# Mutating an antibody Fv against a Campylobacterales monooxygenase

Target, an antibiotic biosynthesis monooxygenase from Campylobacterales (possibly one domain of it): MSIKVVLNLNVESSLKKEFLLFLDENLPNVRSFNGCKHIKVYFNEDSLTMAIDEFWENKEKHQQYIEFIKQNGLMQKLQSYLSKDLELSYFDILDI

Starting antibody Fv: VH: EVQLVESGGGLIQPGGSLRLSCAASGLDFSISLLSWVRQAPGKGLEWVSVINNGGNTKYADSVKGRFTISRDNSKNTLYLQMNSLRAEDTAVYYCARDGMRSQSWGQGTLVTVSS VL: DIQMTQSPSSLSASVGDRVTITCQASQDIDDDLNWYQQKPGKAPKLLIYDSDTLGTGVPSRFSGSGSGTDFTFTISSLQPEDIATYYCQQQFSARPTFGQGTRLEIK

Predicted complex (target, then binder):
Amino acid sequence: MSIKVVLNLNVESSLKKEFLLFLDENLPNVRSFNGCKHIKVYFNEDSLTMAIDEFWENKEKHQQYIEFIKQNGLMQKLQSYLSKDLELSYFDILDI
Amino acid sequence: EVQLVESGGGLIQPGGSLRLSCAASGLDFSISLLSWVRQAPGKGLEWVSVINNGGNTKYADSVKGRFTISRDNSKNTLYLQMNSLRAEDTAVYYCARDGMRSQSWGQGTLVTVSS
Amino acid sequence: DIQMTQSPSSLSASVGDRVTITCQASQDIDDDLNWYQQKPGKAPKLLIYDSDTLGTGVPSRFSGSGSGTDFTFTISSLQPEDIATYYCQQQFSARPTFGQGTRLEIK
Repeated sequence: MSIKVVLNLNVESSLKKEFLLFLDENLPNVRSFNGCKHIKVYFNEDSLTMAIDEFWENKEKHQQYIEFIKQNGLMQKLQSYLSKDLELSYFDILDI
Repeated sequence: EVQLVESGGGLIQPGGSLRLSCAASGLDFSISLLSWVRQAPGKGLEWVSVINNGGNTKYADSVKGRFTISRDNSKNTLYLQMNSLRAEDTAVYYCARDGMRSQSWGQGTLVTVSS
Repeated sequence: DIQMTQSPSSLSASVGDRVTITCQASQDIDDDLNWYQQKPGKAPKLLIYDSDTLGTGVPSRFSGSGSGTDFTFTISSLQPEDIATYYCQQQFSARPTFGQGTRLEIK
């Protein structure tokens, strides 16, 4: 059963441009990761907050992706662009 | 500046095998999404295969089971192993680096499958 | 797979004309659609990404619009150097399929 994953990010103002280039290079990899169905990025310029909205086959597939980026250093690099620790949430999809 | 250079194309008989290479420079190869796209003579572009930084691969149905995409990050090289070749596989094969908002393409290498 | 259908398959127009090409996706792809220009003997060149955003260095006479399933590519005033084949491509899924292409000729 598909799930929704949401990442809430607070982007460091001095690193915004570099962060967007990082995402440009790396998000296509996520879309091709086993279990990923779709990713869309939303950004609020006034607050420098970002939502990365994802659909995955299941939580276990997303956790495998998270472990991969922890082991290869991409999670640490992702965090280096942020003014606060990222927030990650899992949601069941409701048919309403 | 990103540069992608394909090689390994040529003339092969049906049922044969061929391995294409794509040498890359000017990019962080190990984190790049890489793909093969082909174009038969006088025809449109057809996506063939993709490989991500984690080694996850996807294939077009027309080549699945016969083609294998791979990468060697130590050599900055993308490969396409093509087995059980058919006349329909005749095309110029491009390698590409796919970003969200940018792409880089090689010049292509011609594969001709003919008796 | 997501099928991309371009229309027309070919067209001829005069310098200065407004040219419109359409692309239809077999399912909702949000705005994850690219437009490419390919000149004979060359690799494709990205003109527009995310349906309506011009690539770096792309002339402003090129534009795109649409979301969901229906997309439009426009050349506001056709120039001689615009002779090419144009392709749409969805980048919504991990299998980024192309339209069949539109061959543009100048009268």

The site centers on a helical stretch of the target from Asp24 to Ser32, with Phe33 and Asn34 in a loop, Phe68 in another helix, and His38 and Lys40 on a strand. The heavy-chain CDR loops cover the helical stretch and loop, while the light-chain CDRs reach the strand.

All structures and binding effects described here are computer predictions, not measurements. Residues are numbered sequentially along each chain. Each mutant is built on and compared with the reference, the best design so far.

## Heavy-chain Gly54Ala

Gly54Ala, in CDR-H2, is computed to be strongly favorable and becomes the reference. Glycine only grazes target Phe68, whereas alanine packs against both Phe68 and Phe33. The methyl group probably fills a small hydrophobic gap beside these rings. Light-chain Gln91 also gains a backbone hydrogen bond to target Arg31.

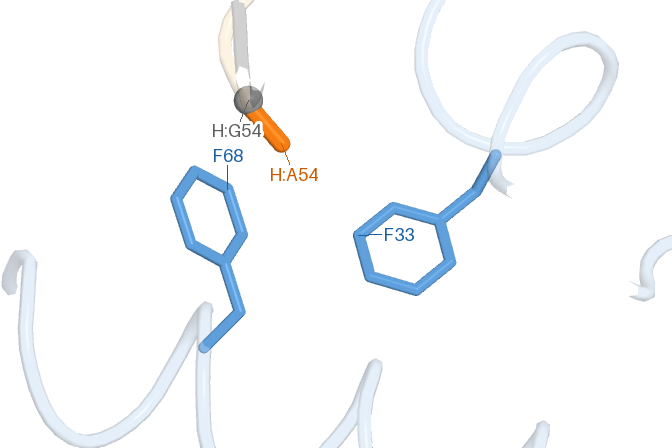
Heavy-chain Gly54Ala beside target Phe33 and Phe68, with the old side chain in gray, the new in orange and target residues in blue. Each close-up shows one of several predicted models, with close polar atoms joined by dashes; the text goes by what most predictions agree on, which may be fewer bonds.

## Heavy-chain Gly99Leu

Computed binding goes up with Gly99Leu in CDR-H3, and the mutation is kept. Glycine hardly reaches the target, but leucine rests against target Asp24 and Glu25, plausibly covering their nonpolar carbons. Nearby contacts shift too: target Glu25 loses its bonds to heavy-chain Ser32 and Arg97, while salt bridges form from heavy-chain Arg101 to target Asp24 and from light-chain Asp32 to target Arg31.

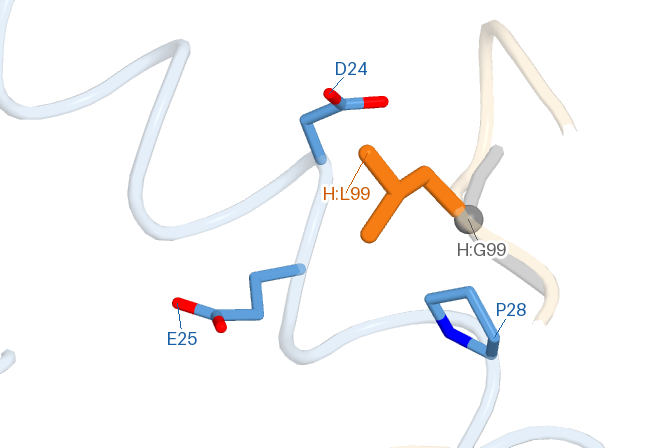
Heavy-chain Gly99Leu with target Asp24, Glu25 and Pro28.

## Heavy-chain Ser32Asp

In CDR-H1, Ser32Asp is computed to be unfavorable and is dropped. Serine makes only marginal contact with target Asn29. Aspartate places a negative charge near target Glu25, so repulsion is a likely cause.

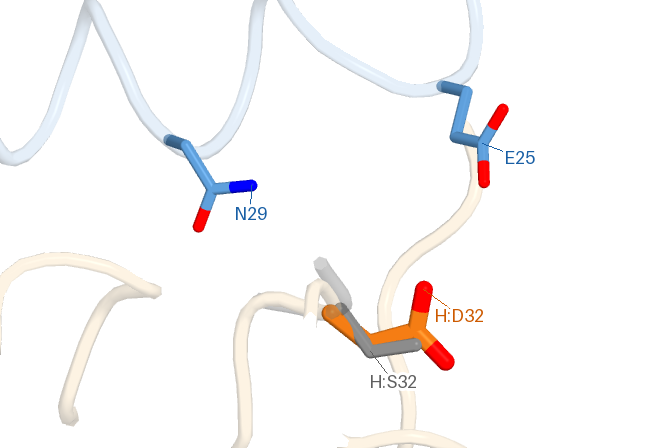
Heavy-chain Ser32Asp with target Glu25 and Asn29.

## Heavy-chain Arg101Asp

Arg101Asp, in CDR-H3, sends computed binding sharply down, so arginine stays. The backbone hydrogen bond to target Asp24 survives, but the packing and salt bridge with that residue give way to two neighboring negative charges. Trading attraction for repulsion probably explains the large loss.

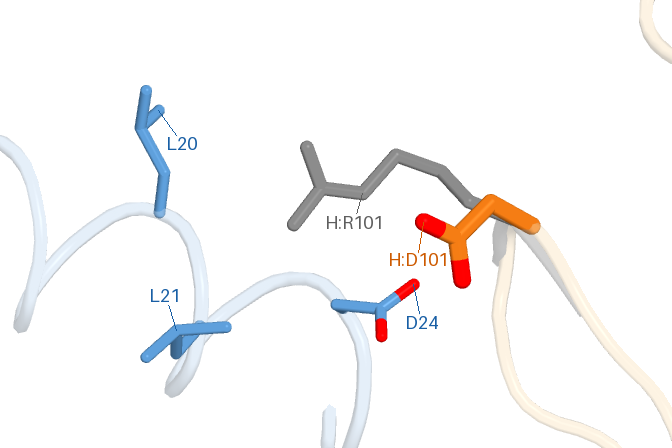
Heavy-chain Arg101Asp with target Leu20, Leu21 and Asp24.

## Heavy-chain Asn52Leu/Asn53Gly and light-chain Phe92Leu

Together, these CDR-H2 and CDR-L3 mutations are computed to be strongly unfavorable and are discarded. In the reference, both asparagines hydrogen-bond to target Asn29, Asn53 also packs against target Phe68, and Phe92 leans on target His38. The mutant cannot be placed reliably on the target, so its contacts are unknown, and no single mutation can be blamed.

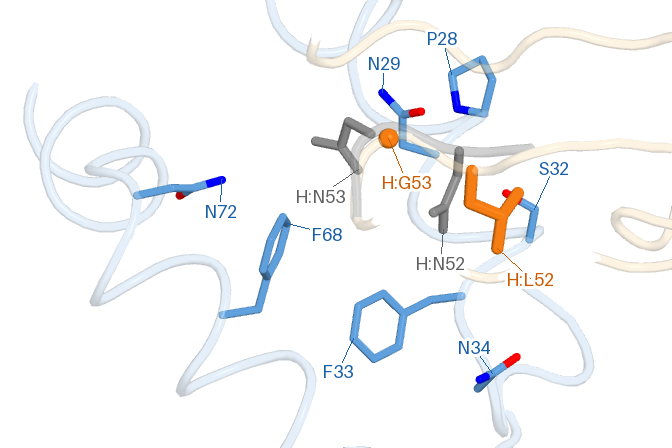
Heavy-chain Asn52Leu/Asn53Gly laid onto the reference pose, near target Asn29, Ser32 and Phe68.

## Light-chain Asp32Thr

Computed binding is essentially unchanged by Asp32Thr in CDR-L1, and the reference stands. Aspartate forms salt bridges with target Arg31 and Lys40, while threonine packs against target His38 instead. Either the new packing compensates, or the bridges add little once the cost of shedding water is paid.

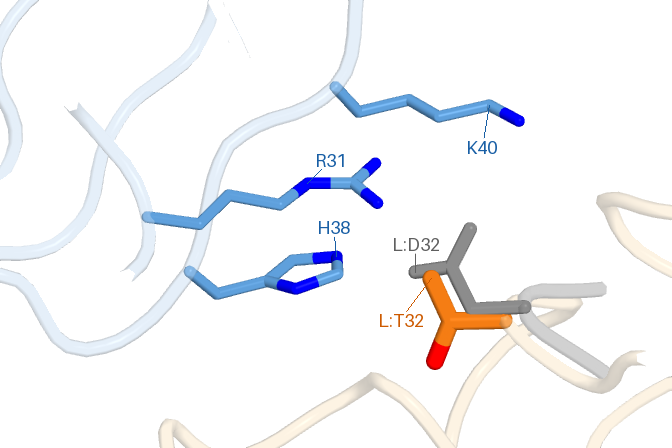
Light-chain Asp32Thr with target Arg31, His38 and Lys40.

## Heavy-chain Leu99Pro

With Leu99Pro in CDR-H3, computed binding goes down, and leucine is retained. Proline only brushes target Asp24 and Glu25, and neighboring heavy-chain Met100 loses its packing on target Arg31. Like glycine, proline seems to lack the reach of leucine, and its ring may also constrain the loop.

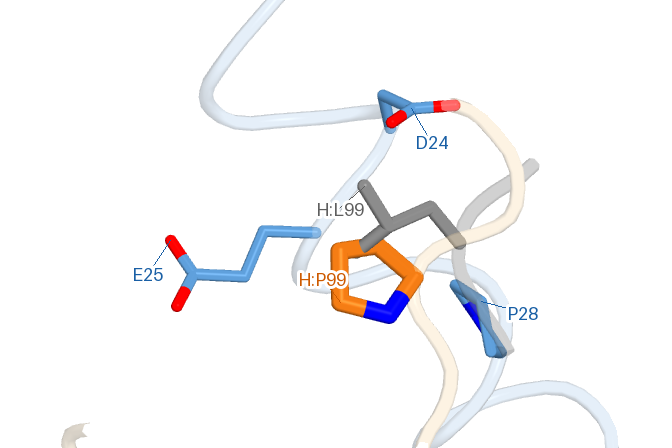
Heavy-chain Leu99Pro with target Asp24, Glu25 and Pro28.

## Light-chain Gln91Lys

Gln91Lys, in CDR-L3, is computed to be favorable and joins the reference. Glutamine makes a backbone hydrogen bond to target Arg31, whereas lysine has only slight contact with it in this model. The contacts do not explain the gain.

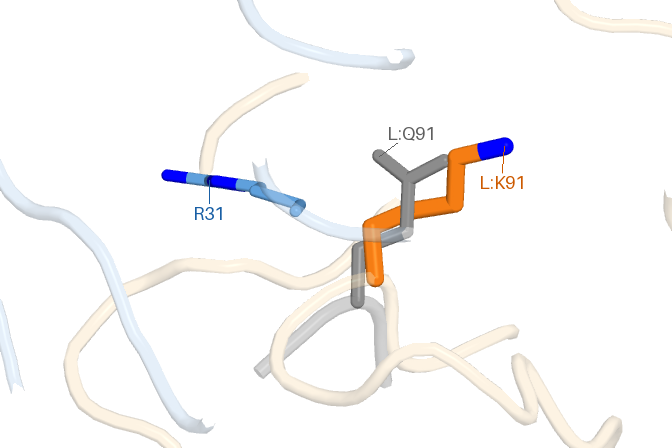
Light-chain Gln91Lys with target Arg31.

## Light-chain Pro96Leu

Pro96Leu, also in CDR-L3, is computed to be neutral and is not adopted here. Neither residue makes steady contact with the target, and small shifts elsewhere around target Asn29 and Ser32 have no clear net effect.

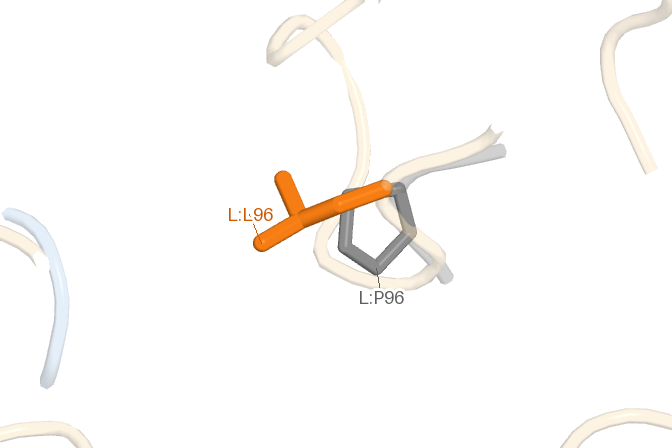
Light-chain Pro96Leu, with no target residue close enough to be drawn.

## Heavy-chain Asn56Arg

Computed binding falls steeply with Asn56Arg in CDR-H2, which is rejected. Asparagine packs against target Phe33 and Asn34 and hydrogen-bonds to the Asn34 backbone. No trustworthy pose emerges for the mutant, so we can only suspect that a long, charged side chain fits poorly against this loop.

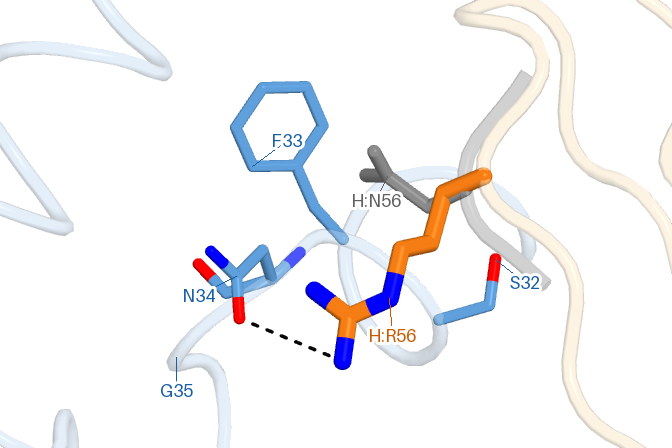
Heavy-chain Asn56Arg with target Ser32, Phe33, Asn34 and Gly35.

## Heavy-chain Asn53Leu

The CDR-H2 mutation Asn53Leu is computed to be unfavorable and is set aside. Leucine keeps both the backbone hydrogen bond to target Asn29 and the packing against target Asn29 and Phe68. These unchanged contacts leave the loss unexplained.

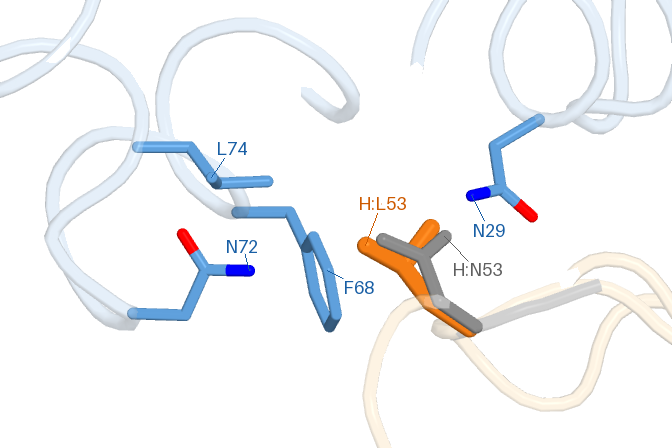
Heavy-chain Asn53Leu with target Asn29, Phe68, Asn72 and Leu74.

## Light-chain Asp30Gln

Asp30Gln in CDR-L1 leaves computed binding about level, so aspartate remains. It sits at the fringe of target His38 and Lys40. The longer glutamine packs against His38, but this peripheral contact apparently adds little.

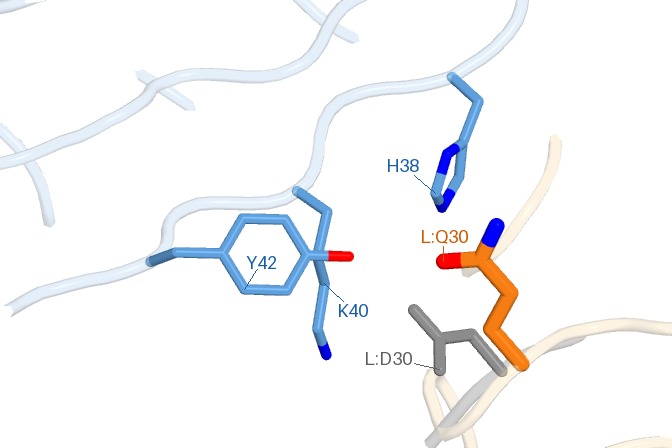
Light-chain Asp30Gln with target His38, Lys40 and Tyr42.

## Heavy-chain Leu33Ala/Met100His and light-chain Pro96Leu

Computed binding goes up with this combination across CDR-H1, CDR-H3 and CDR-L3, and all three mutations are carried forward. Leu33 packs against target Pro28 and Asn29; alanine keeps the Pro28 contact and makes a backbone hydrogen bond to Asn29. His100 preserves methionine's contacts with target Asp24 and Leu27, but trades packing on target Pro28 and Arg31 for a hydrogen bond to Arg31. Leu96 again has no steady target contact.

Elsewhere, heavy-chain Asp98 now packs on target Pro28, and light-chain Ala94 on target Arg31 and Ser32. This mutant alone cannot show which mutation supplies the gain.

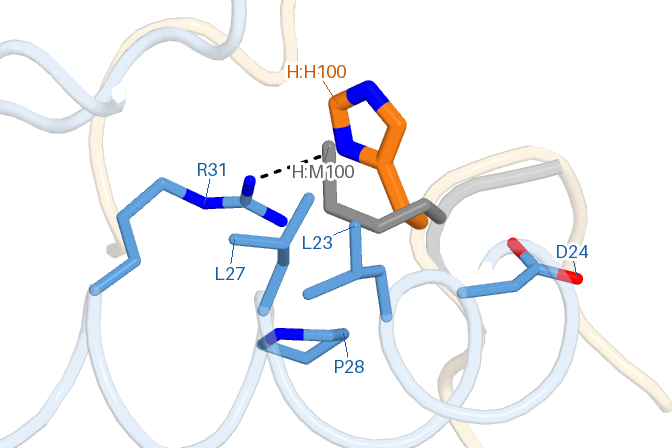
Heavy-chain Met100His with target Asp24, Leu27, Pro28 and Arg31.

## Light-chain Asp30Ser

Asp30Ser, in CDR-L1, makes no appreciable difference to computed binding and is not kept. Aspartate skims target His38 and Lys40, and serine skims only Lys40. As with glutamine, removing the charge here appears to cost little.

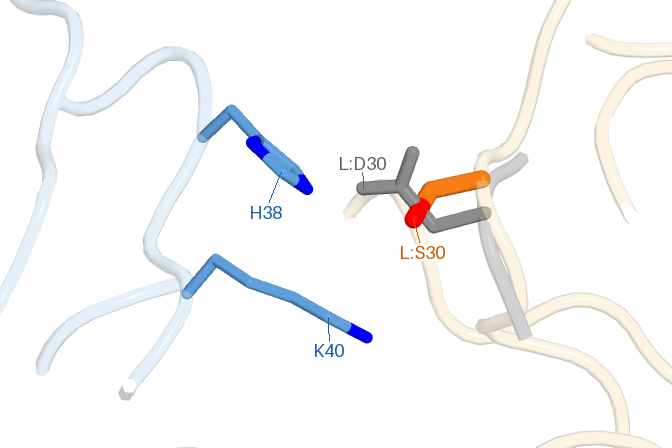
Light-chain Asp30Ser with target His38 and Lys40.

## Heavy-chain His100Met

The CDR-H3 reversion His100Met is computed to be neutral, so histidine stays. Methionine gives up the hydrogen bond to target Arg31 and regains packing on target Pro28 and Arg31. Both residues make the same backbone hydrogen bonds to target Asp24.

Since light-chain Pro96Leu was also neutral alone, heavy-chain Leu33Ala is the likeliest source of the earlier combined gain, although it was never tested by itself.

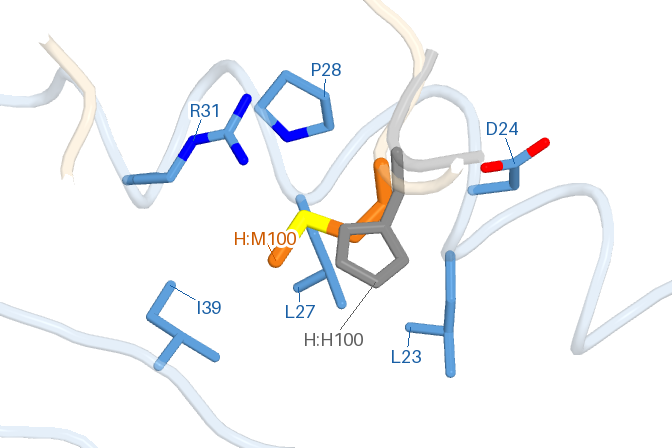
Heavy-chain His100Met with target Asp24, Leu27, Pro28 and Arg31.

## Heavy-chain Ala33Met/Asn53Leu and light-chain Ser93Tyr

This set, spanning CDR-H1, CDR-H2 and CDR-L3, is computed to be strongly unfavorable and is not retained. Met33 still packs on target Pro28 but lacks alanine's backbone hydrogen bond to target Asn29. Leu53 keeps asparagine's contacts. Ser93 just grazes target Arg31, whereas tyrosine packs against target Lys37.

Several contacts from the earlier combination disappear, including heavy-chain Asp98 with target Pro28. Bulk at position 33 may hold the loops away, but Asn53Leu was already unfavorable alone, and the loss cannot be apportioned.

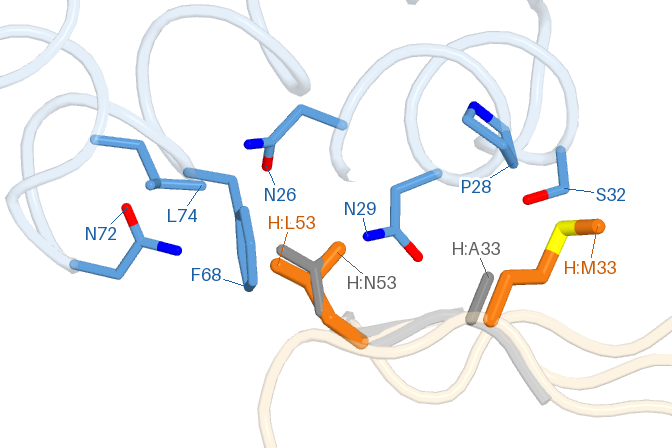
Heavy-chain Ala33Met/Asn53Leu with target Pro28, Asn29 and Phe68.

## The final design and what the target wants

The best design overall carries heavy-chain Leu33Ala/Gly54Ala/Gly99Leu/Met100His and light-chain Gln91Lys/Pro96Leu. Its computed binding is far above that of the starting Fv, and its interface is predicted with confidence.

Final sequence: VH: EVQLVESGGGLIQPGGSLRLSCAASGLDFSISALSWVRQAPGKGLEWVSVINNAGNTKYADSVKGRFTISRDNSKNTLYLQMNSLRAEDTAVYYCARDLHRSQSWGQGTLVTVSS VL: DIQMTQSPSSLSASVGDRVTITCQASQDIDDDLNWYQQKPGKAPKLLIYDSDTLGTGVPSRFSGSGSGTDFTFTISSLQPEDIATYYCQQKFSARLTFGQGTRLEIK

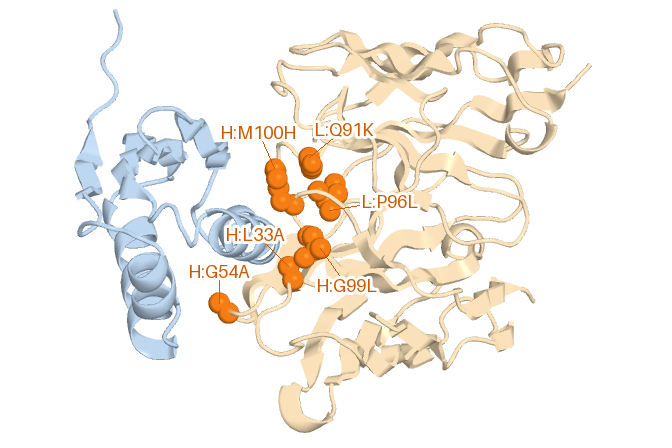
The final complex, with the target in pale blue, the binder in pale orange and side chains that differ from the start as orange spheres.

The predictions favor a close fit of compact residues around target Asn29, Phe33, Asn34 and Phe68. That means alanine rather than glycine at heavy-chain 54, asparagine at heavy-chain 53 and 56, and probably alanine at heavy-chain 33. Heavy-chain Ile31 and Asn52 also hydrogen-bond to target Asn29, though neither was tested alone.

At target Asp24 and Glu25, the predictions favor a nonpolar side chain with reach, such as leucine, at heavy-chain 99 and arginine at heavy-chain 101. Between them, either histidine or methionine supports the backbone hydrogen bonds to Asp24.

The light-chain edge appears more forgiving. Light-chain Asp31 and Asp32 pair with target Lys40, and Phe92 packs on target His38, yet positions 30, 32 and 96 tolerate the substitutions tried. Lysine is favored over glutamine at light-chain 91, for unclear reasons.

The predictions argue against aspartate at heavy-chain 32 or 101, where it faces the target's acidic patch, and against leucine at heavy-chain 53, arginine at heavy-chain 56 and proline at heavy-chain 99.